The target is the large ribosomal subunit protein mL49 from Agaricomycete fungi, or possibly one domain of it. The site spans helices, a loop between them and neighbouring strands, and the binder is an antibody Fv. All structures and binding effects here are computed; none come from measurements.

Target sequence: MRPRGLLKNARALTTSSVAASSSAPLQLAYDVPRNSNGSLPVYTDIRNGGTRHLTLIRNVEGNATRLADDIQQTLFPADSSEAARLKIRVHQNRHLILSGGRWKHSVVEWLSTKGF

Starting heavy and light chains: VH: QVQLVQSGAEVKKPGSSVKVSCKASGGTASSYLVSWVRQAPGQGLEWMGWISRSDGKTNYAQKFQGRVIITADESSNTAYMELNSLKSEDTAVYYCAKMEPLKSSGSEVTYTIVLGIWGQGTMVTVSS VL: DIVLTQTPLSLPVSLGDQASISCRSSQSLLDSDGDTDLHWYLQKPGQSPKLLIYKVSNRFSGVPDRFSGSGSGTDFTLKISRVEAEDLGVYFCSQLDNDPRTTFGAGTKLELK

Here is the predicted structure of the unmutated complex.
């Protein structure tokens, strides 16, 4: 079983010399597997009678804290009001809970640009 | 390492305005929101407001609403704070500071925003 | 709108003493996400403020372990287990709300007896 950190789907499996020719510059410390419906596992959870919006990223594999770090740093421009309002909590090293705004569209787009 | 360098000290007359600059230089880190904080001699810290440099949005403390204008020039990495209708009680050191996210570890990992990098301060003296 | 009240305003100490500084908030700083964004800054004479403790109890990089923060709700404490000369200055607590907006306590001056 190859470490997931090298390639997600290099299960043409073991390190063949041909696979080594790809530089693998985008080896991430985490994976965000799609749900059973084939969608990214990003959900809106609305609380307090509609006044509190949460964006959930569920079932993160690998280093969920590194995913949170990357989102905190790059989801929005660092000098934006969105970056200042974004709050992220990592729950059980598997789930991200985002608050401070309605972030689902931005998160889905961001994950898509990362190849998930 | 990112540094904030502010414009030099100023002496102003009551009723005039002052515009203090804050230039980010050095390092490779992205800029975050810039806050302005003042400190009258022998007194505590007083938050004035912040600007989002990427979209120009501002947030002002109520005490300064209507007198303070915070702006930014993205091309020069410089933020500005202008305070109008100066009074002697506005005599203070004016600081810019970057708002930075920090990660905390505990039972769960969370993030907060702090004033992590401060300029050297700009003394503004308002004297009649 | 939130008021932070620090006590004492002046704390004379001898080097090697333990010091304890209180910060009380006019309303709970526990937000709806279960977070408490209560921070401590130190301003040494003639210098800009510097971050010391964030989110109640987390020491910032390079801060010695003789500094500790604690508290919850409305009551928070900064402790210095053995005061050194480099610890002298004014300590400010601060809070961050969801806008975000910042407020500061009035400060506690740690000074030699």
């Amino acid at each position: 079983m190859r470490p997931r950190g090298l390639l997600k789907n290099a299960r043409a499996l073991t390190t063949s010399s041909v696979a080594a020719s790809s530089s693998a510059p985008l080896q991430l410390a985490y994976d965000v597997p799609r749900n059973s419906n084939g969608s990214l596992p990003v959900y809106t959870d609305i609380r307090n009678g509609g006044t509190r919006h949460l964006t959930l990223i569920r079932n993160v594999e690998g280093n969920a804290t590194r995913l949170a770090d990357d989102i905190q740093q790059t989801l929005f421009p660092a000098d934006s009001s969105e970056a200042a309002r974004l709050k992220i909590r990592v729950h059980q090293n598997r789930h991200l809970i985002l608050s401070g705004g309605r972030w689902k569209h931005s998160v889905v787009e961001w994950l898509s640009t990362k190849g998930f | 390492q990112v540094q904030l360098v502010q414009s030099g000290a100023e002496v102003k007359k009551p009723g005039s305005s002052v515009k203090v600059s804050c230039k980010a230089s050095g390092g490779t880190a992205s800029s975050y929101l810039v806050s302005w904080v003042r400190q009258a001699p022998g007194q505590g810290l007083e938050w004035m407001g912040w600007i989002s440099r990427s979209d120009g949005k501002t947030n002002y403390a109520q005490k300064f609403q209507g007198r303070v204008i915070i702006t930014a020039d993205e091309s020069s990495n410089t933020a500005y704070m202008e305070l109008n209708s100066l009074k002697s009680e506005d005599t203070a050191v004016y600081y810019c500071a970057k708002m930075e996210p920090l990660k905390s570890s505990g039972s769960e990992v969370t993030y907060t925003i702090v004033l992590g990098i401060w300029g050297q301060g700009t003394m503004v003296t308002v004297s009649s | 709108d939130i008021v932070l009240t620090q006590t004492p305003l002046s704390l004379p100490v001898s080097l090697g003493d333990q010091a304890s500084i209180s910060c009380r908030s006019s309303q709970s700083l526990l937000d709806s996400d279960g977070d408490t964004d209560l921070h401590w800054y130190l301003q040494k004479p003639g210098q800009s403020p510097k971050l010391l403790i964030y989110k109640v109890s987390n020491r910032f990089s390079g801060v010695p372990d003789r500094f500790s923060g604690s508290g919850s709700g409305t009551d928070f404490t900064l402790k210095i287990s053995r005061v050194e000369a480099e610890d002298l200055g004014v300590y400010f607590c601060s809070q961050l709300d969801n806008d975000p907006r910042t407020t500061f306590g009035a400060g506690t001056k740690l000074e030699l007896k």

Numbering runs sequentially along each chain. Binder residues are marked heavy or light, and all others belong to the target. At the start, heavy CDR-H1 and CDR-H2 meet the loop around D79, CDR-H3 reaches from the D69 helix to the R89 strand, and light-chain aspartates face R52, K87 and R89. Each mutant is built on the best design so far and compared with it.

Should we expect heavy T110S, in CDR-H3, to harm binding, help it or leave it alone?

Result: Binding is predicted to worsen, so threonine stays. Serine still rests against R89, but heavy E108 loses its packing on R89 and heavy Y111 its packing on A68, despite a new backbone hydrogen bond to I88. Threonine's branched side chain may help hold this stretch in shape.

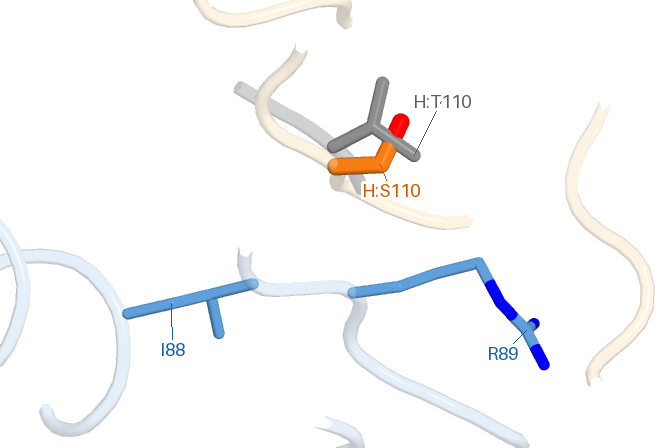
Heavy T110S near target I88 and R89, with the old side chain gray, the new one orange and target residues blue. Here and below, any dashes link polar atoms that lie close in one sampled model; only those that persist from model to model count as bonds in the text.

Is the predicted effect of heavy W50E, in CDR-H2, enhancing, neutral or detrimental?

Result: Strongly detrimental in the prediction, and it is dropped. Tryptophan only grazes S81, yet with glutamate the complex cannot be placed reliably. That light contact explains little; perhaps the large ring supports the surrounding antibody loops in a way a charged side chain cannot.

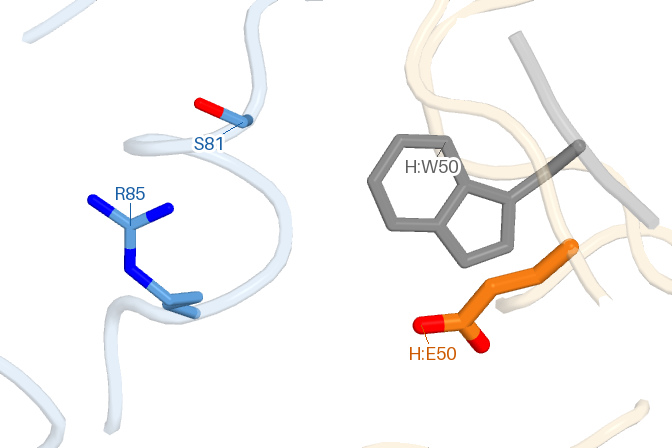
Heavy W50E with target S81 and R85.

Is predicted binding lower or higher after heavy S31T, in CDR-H1?

Result: Neither; it is computed to be essentially the same, and serine is retained. The backbone hydrogen bond to D79 gives way to faint contact with A78 and D79, suggesting that this bond contributes little.

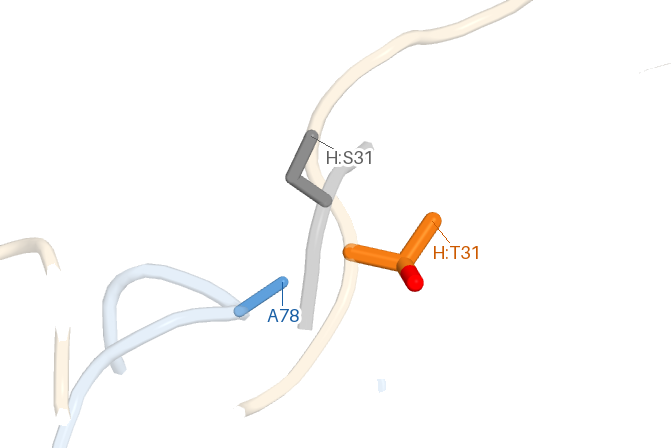
Heavy S31T with target A78.

For predicted binding, is heavy L33I, in CDR-H1, an upgrade or a downgrade?

Result: A predicted downgrade, so leucine stays. Leucine lies against both D79 and A84, whereas isoleucine keeps only D79. Both are equally hydrophobic in broad terms, so shape probably matters: isoleucine branches closer to the backbone.

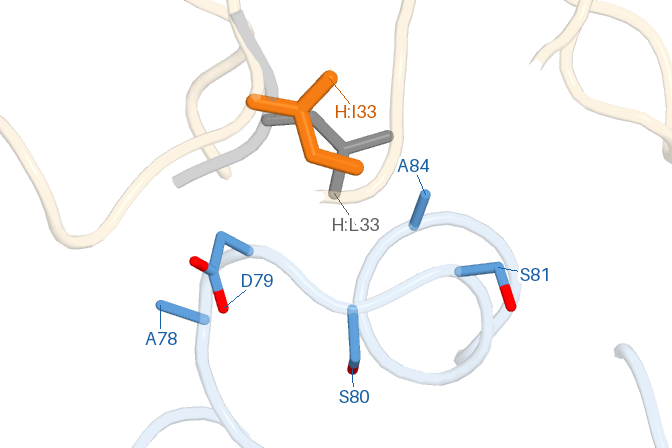
Heavy L33I with target A78, D79, S80, S81 and A84.

Is heavy S54L, in CDR-H2, expected to hurt binding, improve it or make no difference?

Result: It is expected to hurt, and is discarded. Serine hydrogen-bonds to D79 and nestles against D79 and S80; the leucine mutant has no dependable modelled position. A bulky side chain without a hydroxyl probably suits this polar loop poorly.

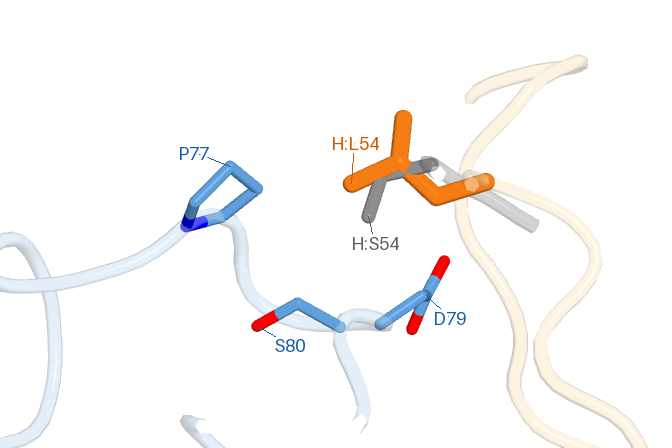
Heavy S54L with target P77, D79 and S80.

How does heavy Y32F, in CDR-H1, classify for predicted affinity: enhancing, neutral or detrimental?

Result: Enhancing, by prediction, and it becomes the best design so far. Tyrosine leans on A78, while phenylalanine only brushes A78 and D79. The hydroxyl seems dispensable. The benefit may be indirect, since heavy W50 now reaches A84.

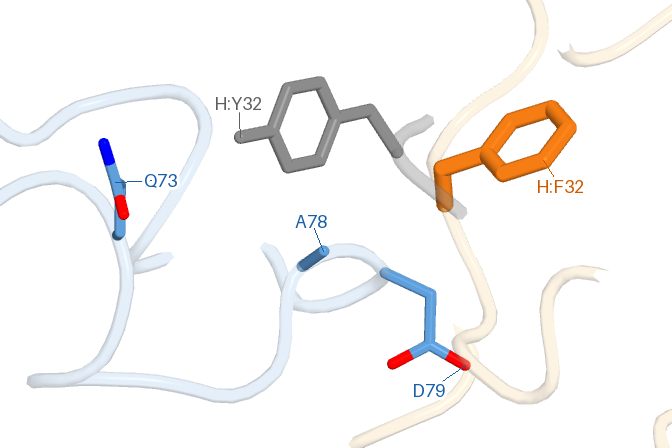
Heavy Y32F with target Q73, A78 and D79.

Is computed binding lower or higher after heavy S52A in CDR-H2 together with heavy T112S in CDR-H3?

Result: Computed binding is higher, and both mutations carry forward. Alanine gives up serine's hydrogen bond to the S81 backbone but still fits against S80 and S81. Heavy S112 touches K87, where threonine had no steady contact, and heavy S54 gains hydrogen bonds to the D79 backbone. Smaller side chains may let the loops settle closer, though neither mutation can be credited alone.

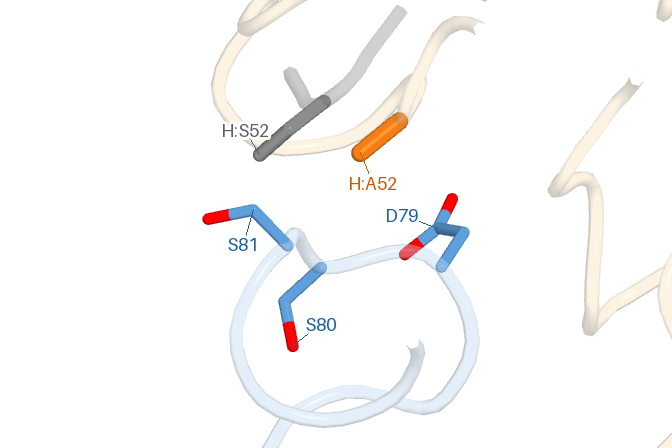
Heavy S52A with target D79, S80 and S81.

Is light N98H, in CDR-L3, a predicted upgrade or downgrade for binding?

Result: Neither; it is predicted to be a sideways move and is not kept. Asparagine skims R52, R85 and K87, while histidine lies against R52 and hydrogen-bonds to it. Losses elsewhere, including a hydrogen bond from heavy S54 to D79, may cancel that gain.

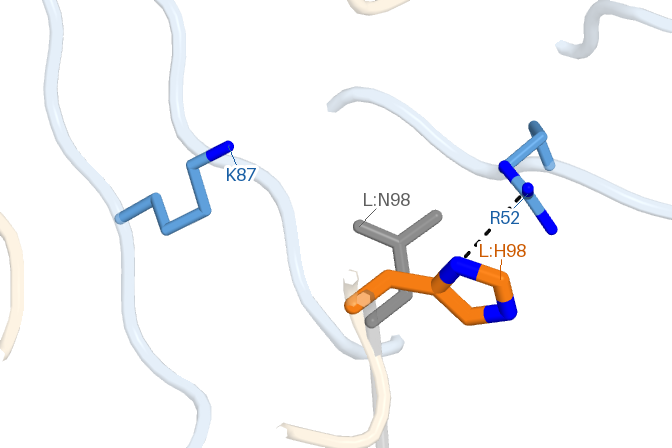
Light N98H with target R52 and K87.

Should heavy Y111L combined with heavy S112Y, both in CDR-H3, be expected to weaken binding, strengthen it or leave it unchanged?

Result: Binding is predicted to weaken sharply, and the pair is dropped. Heavy Y111 contacts A68, D69, Q72 and I88, hydrogen-bonding to D69 and, through its backbone, to I88; heavy S112 touches K87. The mutant yields no trustworthy arrangement. Losing the ring and hydroxyl could be responsible, as could crowding at heavy position 112.

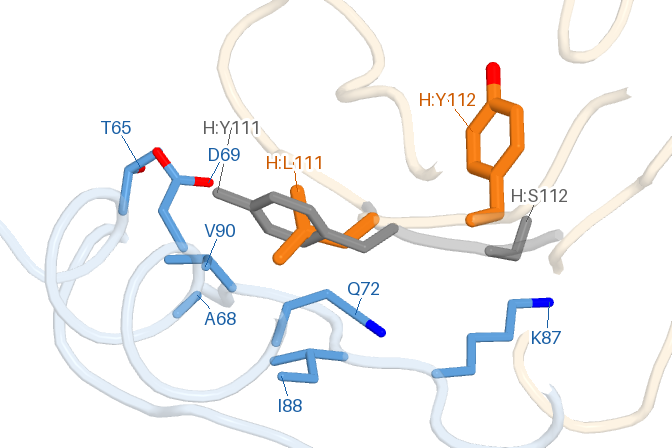
Heavy Y111L and S112Y with target T65, A68, D69, Q72, K87, I88 and V90.

Is heavy I113P, in CDR-H3, modelled as enhancing, neutral or detrimental to affinity?

Result: It is modelled as enhancing and joins the best design so far. Proline keeps isoleucine's contact with A84, although heavy W50 loses its own. Heavy E108 gains packing on V90, and light D35 a salt bridge with R89. Proline restricts the backbone, which may steady CDR-H3 along the target strand.

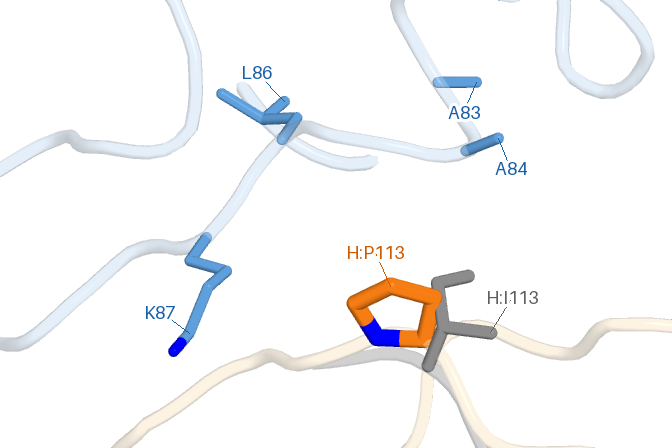
Heavy I113P with target A83, A84, L86 and K87.

On this updated background, is predicted binding lower or higher after heavy L33I?

Result: Predicted binding is lower, and leucine again stays. This time isoleucine keeps both D79 and A84, while heavy P113 loses A84 and heavy W50 regains it. Its own contacts therefore cannot explain both outcomes; leucine may simply fit better among its neighbours.

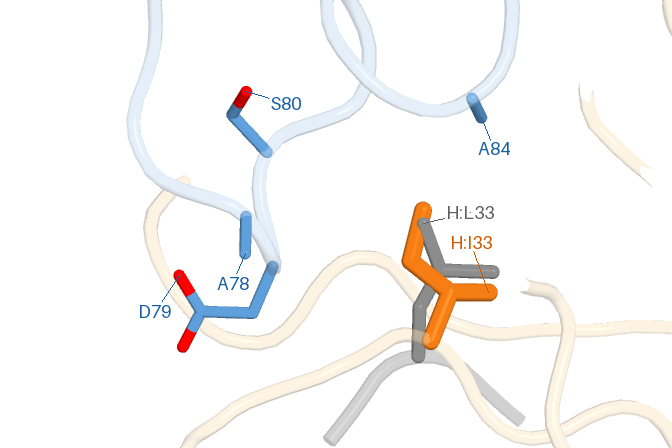
Heavy L33I with target A78, D79, S80 and A84.

For predicted binding, is heavy S31D in CDR-H1 plus heavy Y111S in CDR-H3 an upgrade or a downgrade?

Result: A large predicted downgrade, and neither is kept. Heavy S31 was only faintly touching A78 and D79, whereas heavy Y111 bridged the D69 helix and I88. The mutant's placement is uncertain. Removing tyrosine is a plausible cause, but aspartate could also repel D79, and the two effects cannot be separated.

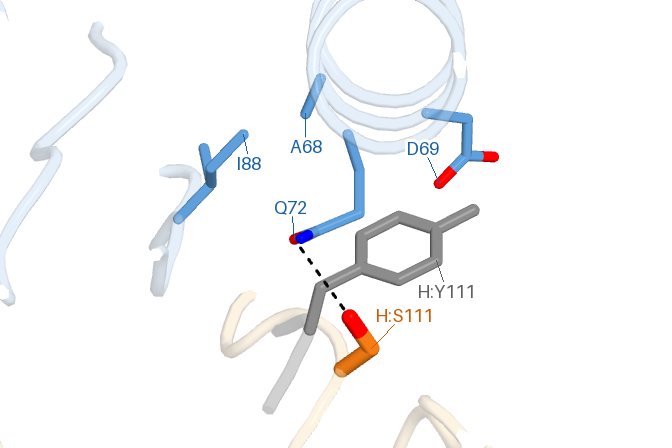
Heavy Y111S with target A68, D69, Q72 and I88.

Should we expect light P100Y, in CDR-L3, to harm binding, help it or leave it alone?

Result: Binding is predicted to worsen greatly, so proline stays. Proline sits against A84; tyrosine instead lies on R85 and hydrogen-bonds to its backbone. Meanwhile heavy L33, W50 and A52 lose packing on D79, S81 and S80, respectively. The larger ring may push the target away from the heavy chain.

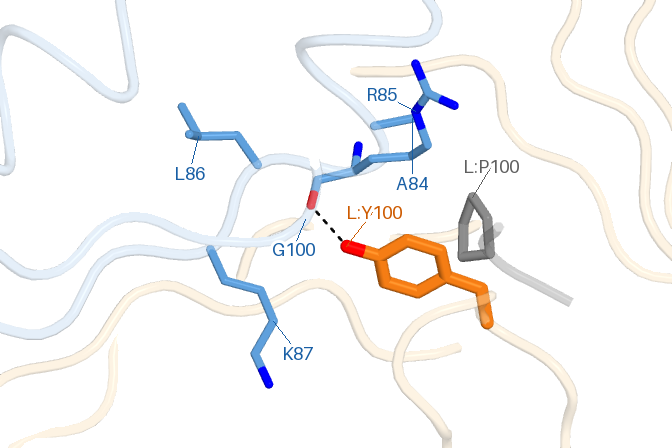
Light P100Y with target A84, R85, L86, K87 and G100.

Is the computed effect of heavy F32L, in CDR-H1, enhancing, neutral or detrimental?

Result: Enhancing, as computed, and it is kept. Phenylalanine hardly meets D79, whereas leucine's backbone hydrogen-bonds to it. Heavy W50 gains contact with A84 and heavy D55 with S81, though heavy S54 loses a hydrogen bond to D79. From tyrosine to phenylalanine to leucine, shrinking this side chain may allow a closer backbone approach.

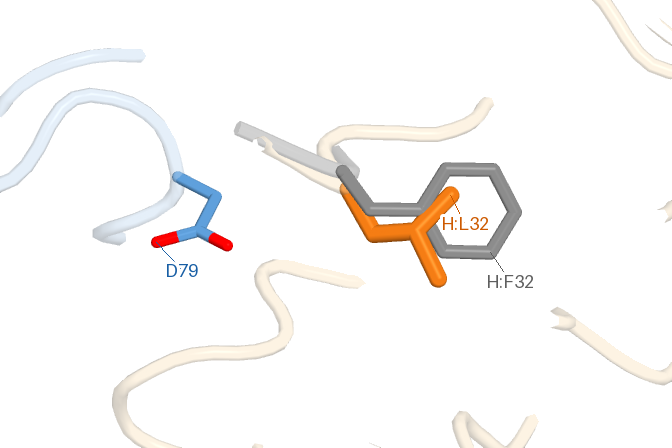
Heavy F32L with target D79.

The best design overall carries heavy Y32L, S52A, T112S and I113P, with the light chain unchanged. It is predicted to bind far better than the start, with a confidently modelled interface.

Final sequences: VH: QVQLVQSGAEVKKPGSSVKVSCKASGGTASSLLVSWVRQAPGQGLEWMGWIARSDGKTNYAQKFQGRVIITADESSNTAYMELNSLKSEDTAVYYCAKMEPLKSSGSEVTYSPVLGIWGQGTMVTVSS VL: DIVLTQTPLSLPVSLGDQASISCRSSQSLLDSDGDTDLHWYLQKPGQSPKLLIYKVSNRFSGVPDRFSGSGSGTDFTLKISRVEAEDLGVYFCSQLDNDPRTTFGAGTKLELK

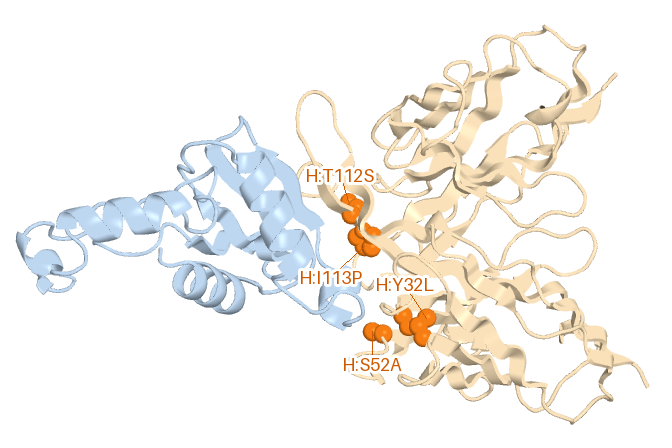
The whole final complex, with the target pale blue, the binder pale orange and side chains that differ from the start as orange spheres.

Against the D79–S81 loop, the predictions favor close backbone contact, with leucine at heavy 32 and 33, a small polar serine at heavy 54 and tryptophan at heavy 50. Alanine at heavy 52 and serine at heavy 112 are favored as a pair. Beside A84, they favor compact prolines at heavy 113 and light 100. Along the R89 strand they favor heavy T110, while heavy Y111 links helix and strand, although it was never changed alone.

Complementary charges complete the modelled interface but were not varied: heavy R53 pairs with D79, heavy K103 with D69, heavy E108 with R89, and the light CDR-L1 aspartates with R52, K87 and R89. The predictions argue against glutamate at heavy 50, isoleucine at heavy 33, serine at heavy 110, leucine at heavy 54 and tyrosine at light 100, and for caution in replacing heavy Y111.